The target is an FHA domain protein from Streptosporangiales.

Target sequence: MNEVGRGGARWRAIVGADPAYYQYMVDQGMLDPERIVFPVGLRRRGVPLEGERVRVGRGNRARGLVPEIDLGGTGGDPAVSQIHAVLLARPGGTWVLIDPGSTNGTTINGTADPIGRDVAVPLNDGDRIYLGAWTVIILQKGWSR

Starting antibody Fv, numbered sequentially along each chain: VH: QVQLVQSGGGVVQPGRSLKLSCLASGYTFKRYIMNWVKQRPGRGLEWIGRIAAKNDKTHYNQDFKDRFTISRDKSKNTLYLQMNSLRPEDTAVYYCARQDMDFLGDWGQGTLVTVSS VL: DIQMTQSPSTLSASVGDRVTITCKASENIDTELSWYQQKPGKAPKLLIYGASFLYTGVPSRFSGSGSGTDFTLTISSLQPDDFATYYCGQAYFYYFTFGQGTKVEVK

Here is the predicted structure of the unmutated complex.
């Protein structure tokens, strides 16, 4: 019985659509609810955070760019950049969030100010990353198997 | 640092109008939703309404929407509350506030309006 | 409209006490609950958002918990600066509604 482990706890990202965030974006005047409809019935999905880098975005299928957290294609978020955000592993098994210059910005935990471009933001268990028209990514630490 | 400086209050007779101002600084005013909140003396907080960041669309508490109008001048970084047909129950302190996603992170100092018959 | 009910309405306490204030929503609001502090003649000040996140600059003696309909604000060791009125608030469905307030006063 062999287990190849790293220091620190395992993490995953729970990806879904958040109705409060969607309504906030409508109330901001950033999207027209007649043109961008909230995806009722979209199921949450878990994505293990593995390796050194996890890219988040809608990608570019024509150029073969497929982010590890893919928010493009059918049922994707139309207000998400090709590479909207990046999660980077740090020594000790923690993760940071970086927005490399997304069009619409990235916010965390419901505060209105976007995170700074290329600024490393440490992530904690239960943190909520908001991006696009309705996308939330919830960080979960200590998730196993 | 976010600052919201309010003005325009005072004593008015019932049936008259008053326009409150809220001058914003320390952030990009046009990119944020702004709100007005009412507090009657010795009472709790009551939301009046808000104005959207991009298109200036407004939404109101039903109790206020026929007499109160929210507007802003993005070139002057100023939010307004126009109050018409004032009644004695409109006597209150009025706050402007900058909205985060679903809470009010920054508040003005408040403006007292007194409607005396 | 979602109604927010706080208890108690008034609470007498001494410096060093653990203080607990509750807020009940008339409908499920998930974790979209905020707590505000207000001193006489001053504007409300945000303490807690998302039921449990401390706002910038708020002392760690303040904490929040709960989800669904039942929420709690706790002050682990009351300080002289903490005598004030506390409000919960929510905006889950377009409208901000607030609790009626809890006054924390000197015993």
């Amino acid at each position: 019985m062999n287990e190849v482990g790293r220091g620190g706890a395992r993490w995953r990202a729970i990806v879904g659509a958040d109705p409060a965030y969607y309504q906030y974006m409508v109330d901001q005047g950033m999207l027209d609810p007649e043109r961008i409809v909230f995806p009722v019935g979209l199921r949450r999905r878990g994505v293990p955070l593995e390796g050194e880098r996890v890219r988040v975005g809608r990608g570019n299928r024509a150029r073969g760019l497929v982010p590890e957290i893919d928010l493009g294609g059918t049922g994707g978020d139309p207000a998400v950049s090709q590479i909207h955000a990046v999660l980077l592993a740090r020594p000790g098994g923690t993760w940071v969030l970086i927005d490399p210059g997304s069009t619409n910005g990235t916010t965390i935990n419901g505060t209105a100010d976007p995170i700074g471009r290329d600024v490393a933001v440490p992530l904690n268990d239960g943190d909520r990353i908001y991006l696009g028209a309705w996308t939330v990514i919830i960080l979960q630490k200590g998730w196993s198997r | 640092q976010v600052q919201l400086v309010q003005s325009g209050g005072g004593v008015v007779q019932p049936g008259r109008s008053l326009k409150l101002s809220c001058l914003a600084s320390g952030y990009t005013f046009k990119r944020y939703i702004m709100n007005w909140v009412k507090q009657r003396p010795g009472r709790g907080l009551e939301w009046i309404g808000r104005i959207a960041a991009k298109n200036d669309k407004t939404h109101y508490n039903q109790d206020f929407k026929d007499r109160f109008t929210i507007s802003r001048d993005k070139s002057k970084n100023t939010l307004y509350l126009q109050m018409n047909s004032l009644r004695p129950e409109d006597t209150a302190v009025y706050y402007c506030a900058r909205q985060d996603m679903d809470f009010l992170g920054d508040w003005g100092q408040g403006t007292l309006v007194t409607v005396s018959s | 409209d979602i109604q927010m009910t706080q208890s108690p309405s008034t609470l007498s306490a001494s410096v060093g006490d653990r203080v607990t204030i509750t807020c009940k929503a008339s409908e499920n609001i998930d974790t979209e609950l905020s707590w505000y502090q207000q001193k006489p003649g001053k504007a409300p000040k945000l303490l807690i958002y998302g039921a449990s996140f401390l706002y910038t600059g708020v002392p760690s003696r303040f904490s929040g918990s709960g989800s669904g309909t039942d929420f709690t604000l706790t002050i682990s060791s009351l300080q002289p600066d903490d005598f004030a009125t506390y409000y919960c608030g929510q905006a889950y469905f377009y409208y901000f509604t607030f609790g009626q307030g809890t006054k924390v006063e000197v015993k």

Every structure here, and every verdict on whether binding rises, falls or holds, is computed rather than measured.

The first round puts phenylalanine in place of heavy Ile33, a CDR-H1 residue that rests against the target's Tyr24, Asp27 and Gln28. For this variant, the predicted strength of binding shrinks sharply. No reliable bound structure emerges, perhaps because the ring is too bulky to fit against the target's helix. The starting design stands.

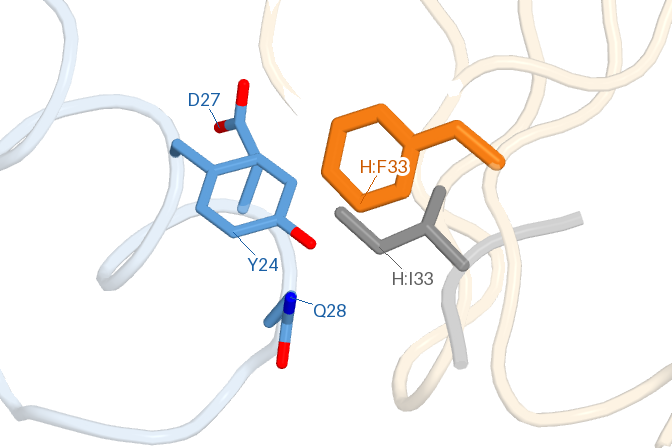
Phenylalanine in place of heavy Ile33 near the target's Tyr24, Asp27 and Gln28, with the old side chain gray, the new one orange and target residues blue. These views use one predicted model apiece and draw its polar contacts as dashes; the discussion ignores those that don't recur across predictions.

The next round tries valine in place of heavy Asp100, which lies in CDR-H3 against the target's Thr111 and Ala112 and hydrogen-bonds to the Ala112 backbone. The change greatly decreases predicted affinity and is discarded. The binder's placement becomes uncertain, but a valine side chain cannot form that hydrogen bond, which may explain the loss.

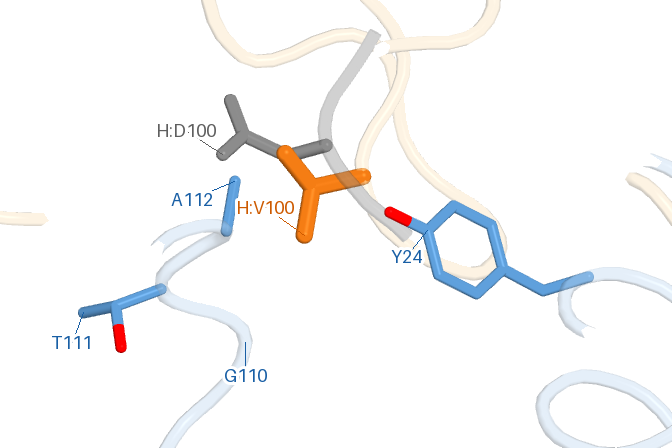
Valine in place of heavy Asp100, with the target's Tyr24, Gly110, Thr111 and Ala112.

Tyrosine is then tested in place of heavy Phe103, whose ring in CDR-H3 covers the target's Gly110 and Thr111. Relative to the starting design, this is predicted to be a far poorer binder, and phenylalanine stays. The complex cannot be modeled with confidence; possibly the added hydroxyl finds neither room nor a partner.

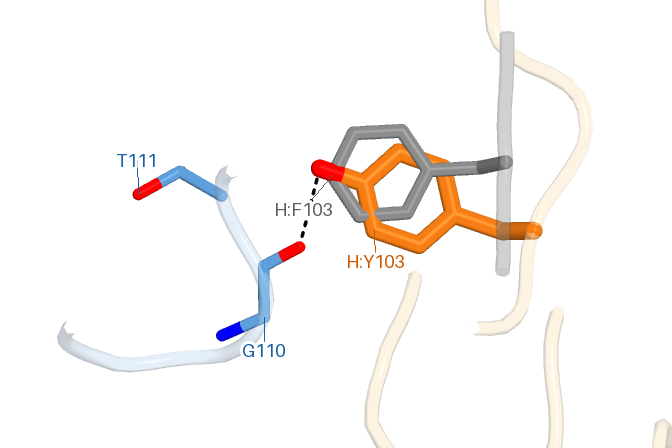
Tyrosine in place of heavy Phe103, with the target's Gly110 and Thr111.

In CDR-L2, threonine goes in place of light Phe53, which leans on the target's Asn109. When this mutation is modeled, the complex is destabilized, so it is dropped. The binding geometry is again unsettled, though a short side chain presumably covers Asn109 less well than a flat ring.

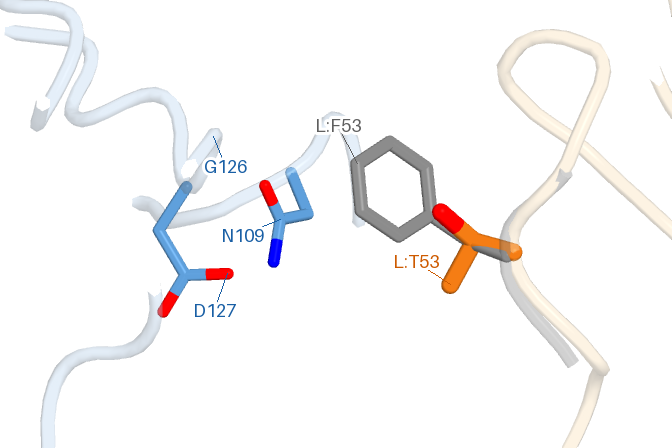
Threonine in place of light Phe53, with the target's Asn109, Gly126 and Asp127.

One round combines isoleucine in place of heavy Met101, phenylalanine in place of heavy Asp102 and valine in place of light Phe93 in CDR-L3. Met101, in CDR-H3, touches the target's Tyr21, Tyr24, Gly110 and Tyr130 and shares a backbone hydrogen bond with Gly110; the other two make no lasting contact. The resulting interface is predicted to be much more stable, and this becomes the best design so far.

Heavy Ile101 keeps the backbone bond and trades the target's Tyr130 for Thr111 and Ala112. Heavy Phe102 settles against the target's Ala20, Tyr21, Gly110 and Tyr130, while light Val93 stays out of contact. Heavy Arg31 also gains a backbone hydrogen bond to the target's Gln28. Burying more of this aromatic patch is a likely benefit, but no single mutation can be credited.

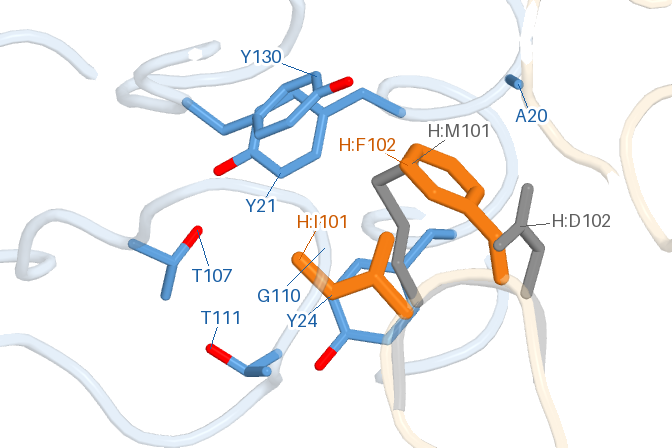
Isoleucine in place of heavy Met101 and phenylalanine in place of heavy Asp102, with target residues including Ala20, Tyr21, Tyr24, Gly110 and Tyr130.

Glutamate is next put in place of light Tyr49, a framework residue lying against the target's Asn109 and Thr111. Predicted binding weakens greatly, and the mutation is not kept. Glu49 forms a salt bridge with the target's Arg128, but the ring's contacts vanish, and heavy Asp100 and Phe103 lose packing on the same target loop. The ion pair seems a poor exchange for that support.

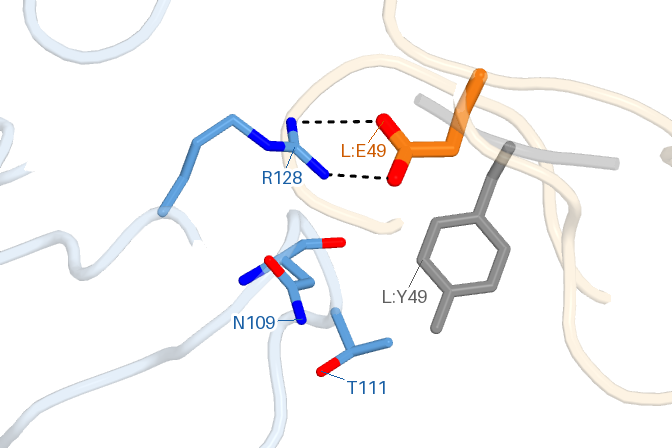
Glutamate in place of light Tyr49, with the target's Asn109, Thr111 and Arg128.

Another round tries valine in place of heavy Phe103, over the target's Gly110 and Thr111. This steeply decreases computed affinity and is set aside. Valine scarcely reaches either residue. Together with the tyrosine result, this suggests a site that needs a large side chain without a polar tip.

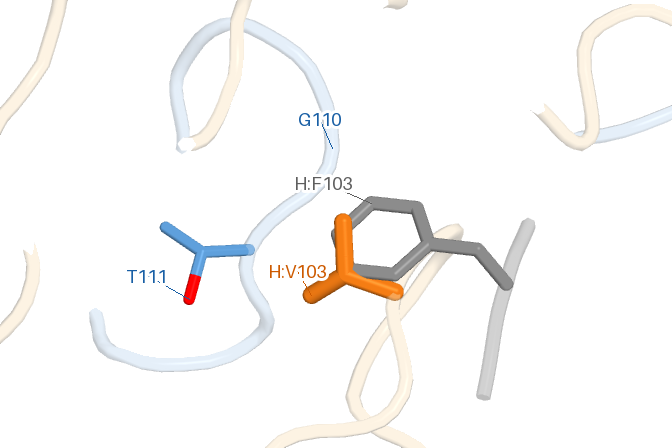
Valine in place of heavy Phe103, with the target's Gly110 and Thr111.

Glutamine then goes in place of heavy Ala53, which touches the target's Gln28 from CDR-H2. The variant is predicted to bind about as well as the best design so far, which is retained. Gln53 keeps the contact and forms a backbone hydrogen bond with Gln28, while heavy Arg31 loses its own, so the changes may cancel.

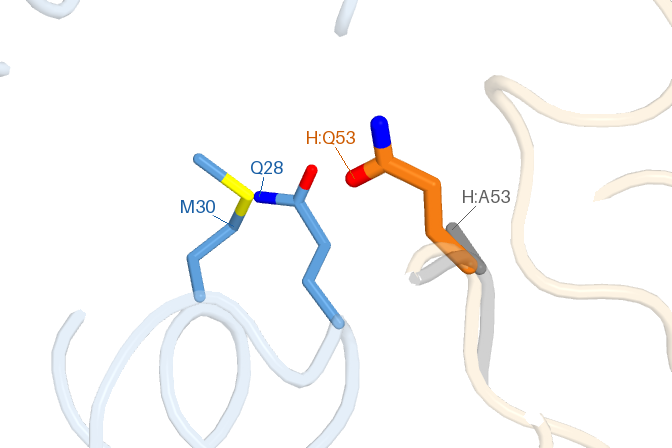
Glutamine in place of heavy Ala53, with the target's Gln28 and Met30.

Lysine is tested in place of heavy Ile101, which sits between the target's Tyr21 and Tyr24 and its Gly110–Ala112 loop. The modeled complex is essentially as stable as before, and isoleucine remains. Lysine preserves the Gly110 backbone bond, lies along both tyrosines, and hydrogen-bonds to the target's Thr107 and the backbone of Asn109 and Thr111. Its long hydrocarbon stem probably stands in for isoleucine, while lost contacts at heavy Arg31 and Asp100 may offset the new bonds.

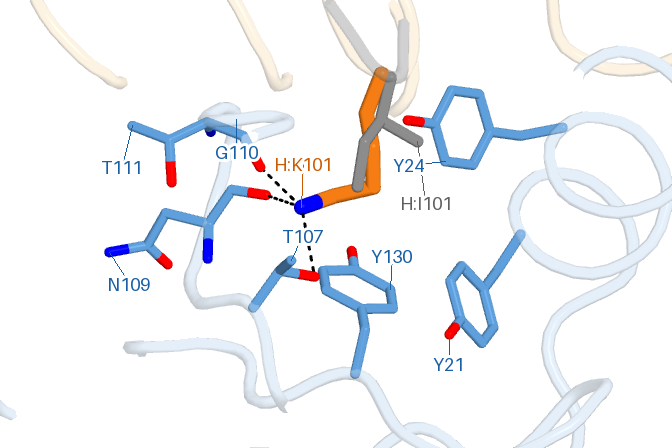
Lysine in place of heavy Ile101, with the target's Tyr21, Tyr24, Thr107, Asn109, Gly110, Thr111 and Tyr130.

The following round puts histidine in place of both heavy Ile33, against the target's helix, and heavy Arg50, which forms a salt bridge from CDR-H2 to the target's Asp27. The interface is plausibly less stable in the model, and neither mutation is adopted. His33 retains isoleucine's contacts, but His50 hardly reaches Asp27. Heavy Arg31, Ala53 and Lys54 lose contacts with the target's Gln28 as heavy Asn55 moves in. The missing salt bridge is a reasonable suspect, although the mutations are not separated.

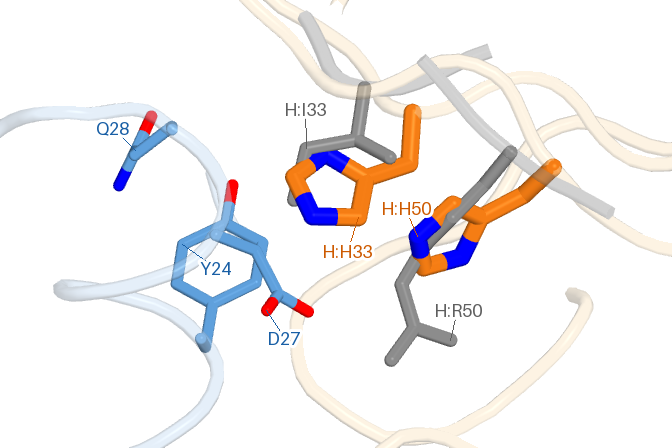
Histidine in place of heavy Ile33 and Arg50, with the target's Tyr24, Asp27 and Gln28.

In CDR-L1, glutamine is put in place of light Glu32, which by now pairs with the target's Arg128 and hydrogen-bonds to Tyr130, but also lies near the negatively charged Asp18. The predicted strength of binding grows, making this the best design so far. Gln32 only grazes these residues. Relief from charge repulsion, and perhaps from the cost of partly burying a carboxylate, appears to outweigh the lost bonds.

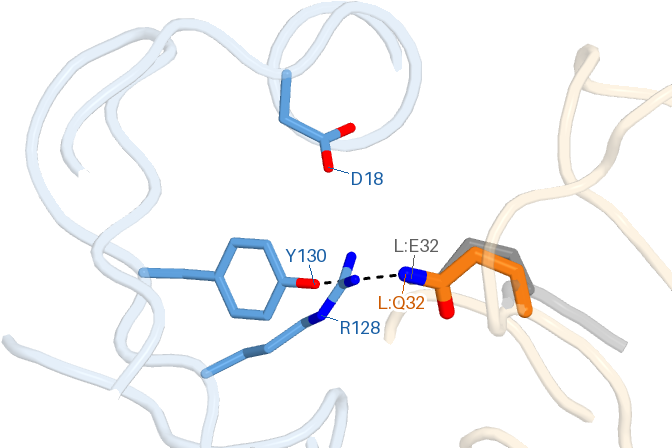
Glutamine in place of light Glu32, with the target's Asp18, Arg128 and Tyr130.

Threonine in place of heavy Ile101 is then paired with glutamine in place of light Asp30. The isoleucine bridges the target's tyrosines and loop, while the CDR-L1 aspartate forms a salt bridge with the target's Arg128 near Asp18. Predicted affinity drops sharply, and both mutations are discarded. Thr101 still bonds to the target's Gly110 but loses Tyr21 and Ala112, and Gln30 gives up the salt bridge. Either loss could be responsible.

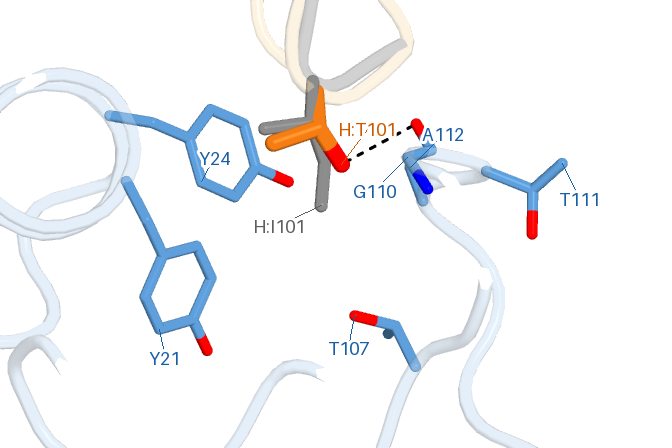
Threonine in place of heavy Ile101, with the target's Tyr21, Tyr24, Thr107, Gly110, Thr111 and Ala112.

Next comes tyrosine in place of heavy Phe102, which nestles among the target's Ala20, Tyr21, Gly110 and Tyr130. This is expected to be a poorer binder than the best design so far and is not kept. Tyr102 hydrogen-bonds to the target's Asp18 but leaves Tyr21 and Gly110, suggesting that the hydroxyl draws the ring out of its seat.

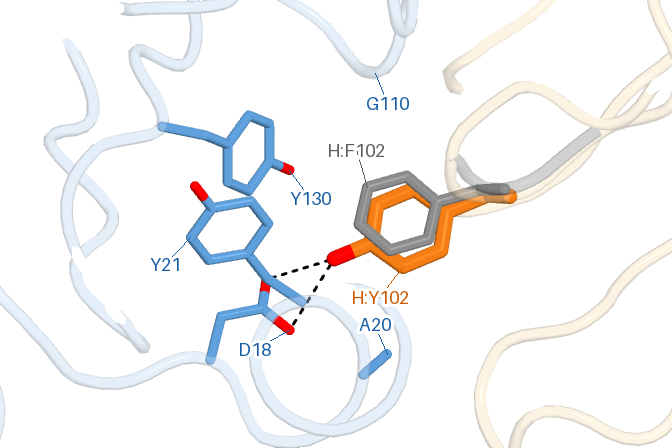
Tyrosine in place of heavy Phe102, with the target's Asp18, Ala20, Tyr21, Gly110 and Tyr130.

Valine is tried in place of light Thr31, a CDR-L1 residue that just brushes the target's Arg128. The modeled complex is stabilized, and the mutation joins the best design so far. Val31 rests against Arg128, probably because a methyl suits the arginine's hydrocarbon stem better than a hydroxyl does.

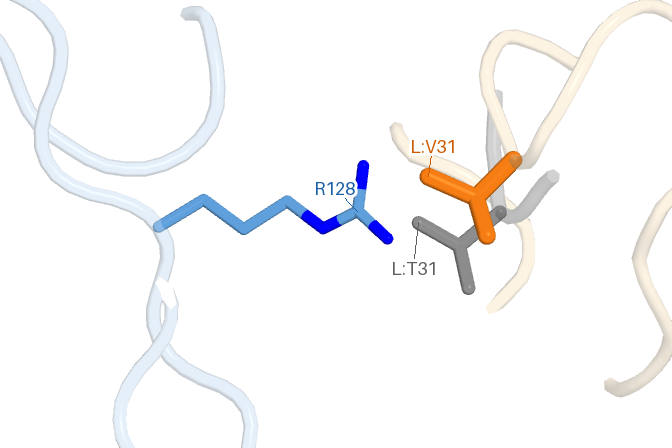
Valine in place of light Thr31, with the target's Arg128.

A further round combines glycine in place of heavy Asp56, which has no lasting target contact in CDR-H2, with glutamine in place of heavy Asp100, which touches the target's Thr111 and bonds to the Ala112 backbone. The interface is plausibly more stable by computation, and both mutations are carried forward. Gln100 keeps the hydrogen bond, which valine could not offer, and the Thr111 contact, though it no longer packs against Ala112. Gly56 remains out of contact, and heavy Lys54 releases the target's Gln28 and Gly29. These contacts do not explain the gain; shedding negative charge near the target's acidic residues may help.

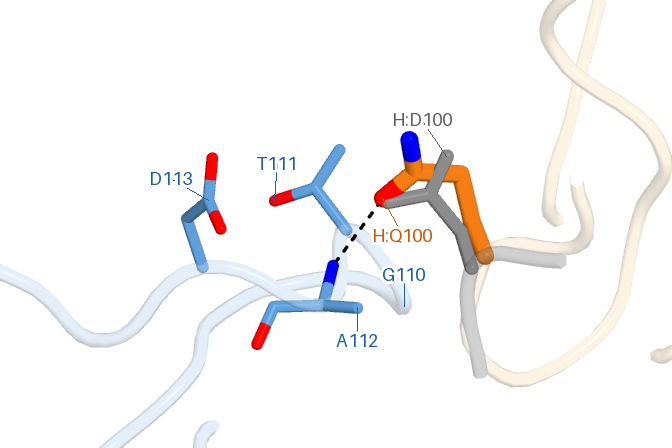
Glutamine in place of heavy Asp100, with the target's Gly110, Thr111, Ala112 and Asp113.

Histidine is then put in place of light Phe53, beside the target's Asn109. Predicted binding persists at about the same strength, and phenylalanine is retained. His53 still lies against Asn109 and adds a hydrogen bond to it. Given the threonine result, a flat ring seems to matter more here than polarity.

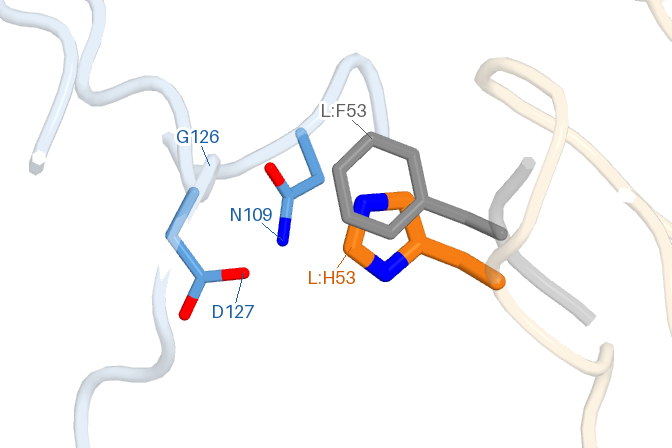
Histidine in place of light Phe53, with the target's Asn109, Gly126 and Asp127.

The best design overall carries heavy Gly56, Gln100, Ile101 and Phe102 with light Val31, Gln32 and Val93. It is predicted to bind far better than the starting antibody, through a confidently modeled interface.

Final sequence: VH: QVQLVQSGGGVVQPGRSLKLSCLASGYTFKRYIMNWVKQRPGRGLEWIGRIAAKNGKTHYNQDFKDRFTISRDKSKNTLYLQMNSLRPEDTAVYYCARQQIFFLGDWGQGTLVTVSS VL: DIQMTQSPSTLSASVGDRVTITCKASENIDVQLSWYQQKPGKAPKLLIYGASFLYTGVPSRFSGSGSGTDFTLTISSLQPDDFATYYCGQAYVYYFTFGQGTKVEVK

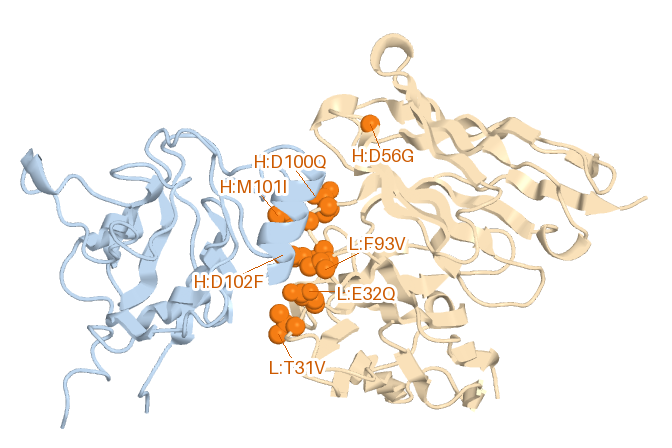
The final complex, with the target pale blue, the binder pale orange and side chains that differ from the start as orange spheres.

For this target, the predictions favor a CDR-H3 that fills the space between its Tyr21, Tyr24 and Tyr130 and its Asn109–Ala112 loop. Heavy position 100 suits a polar side chain that bonds to the target's backbone, and 101 needs enough hydrocarbon to reach the tyrosines, as isoleucine and lysine have. Heavy 102 and 103 both prefer phenylalanine. Light Tyr49 and a ring at light 53 support the same loop, while heavy Ile33 and Arg50 hold the target's helix around Asp27. Near the target's Asp18 and Arg128, the models favor valine at light 31 and neutral glutamine at light 32, with light Asp30 retained for its salt bridges to the target's Arg44 and Arg128. They disfavor phenylalanine at heavy 33, valine at heavy 100 or 103, hydroxyls on the CDR-H3 rings, and giving up close packing for a new salt bridge or hydrogen bond.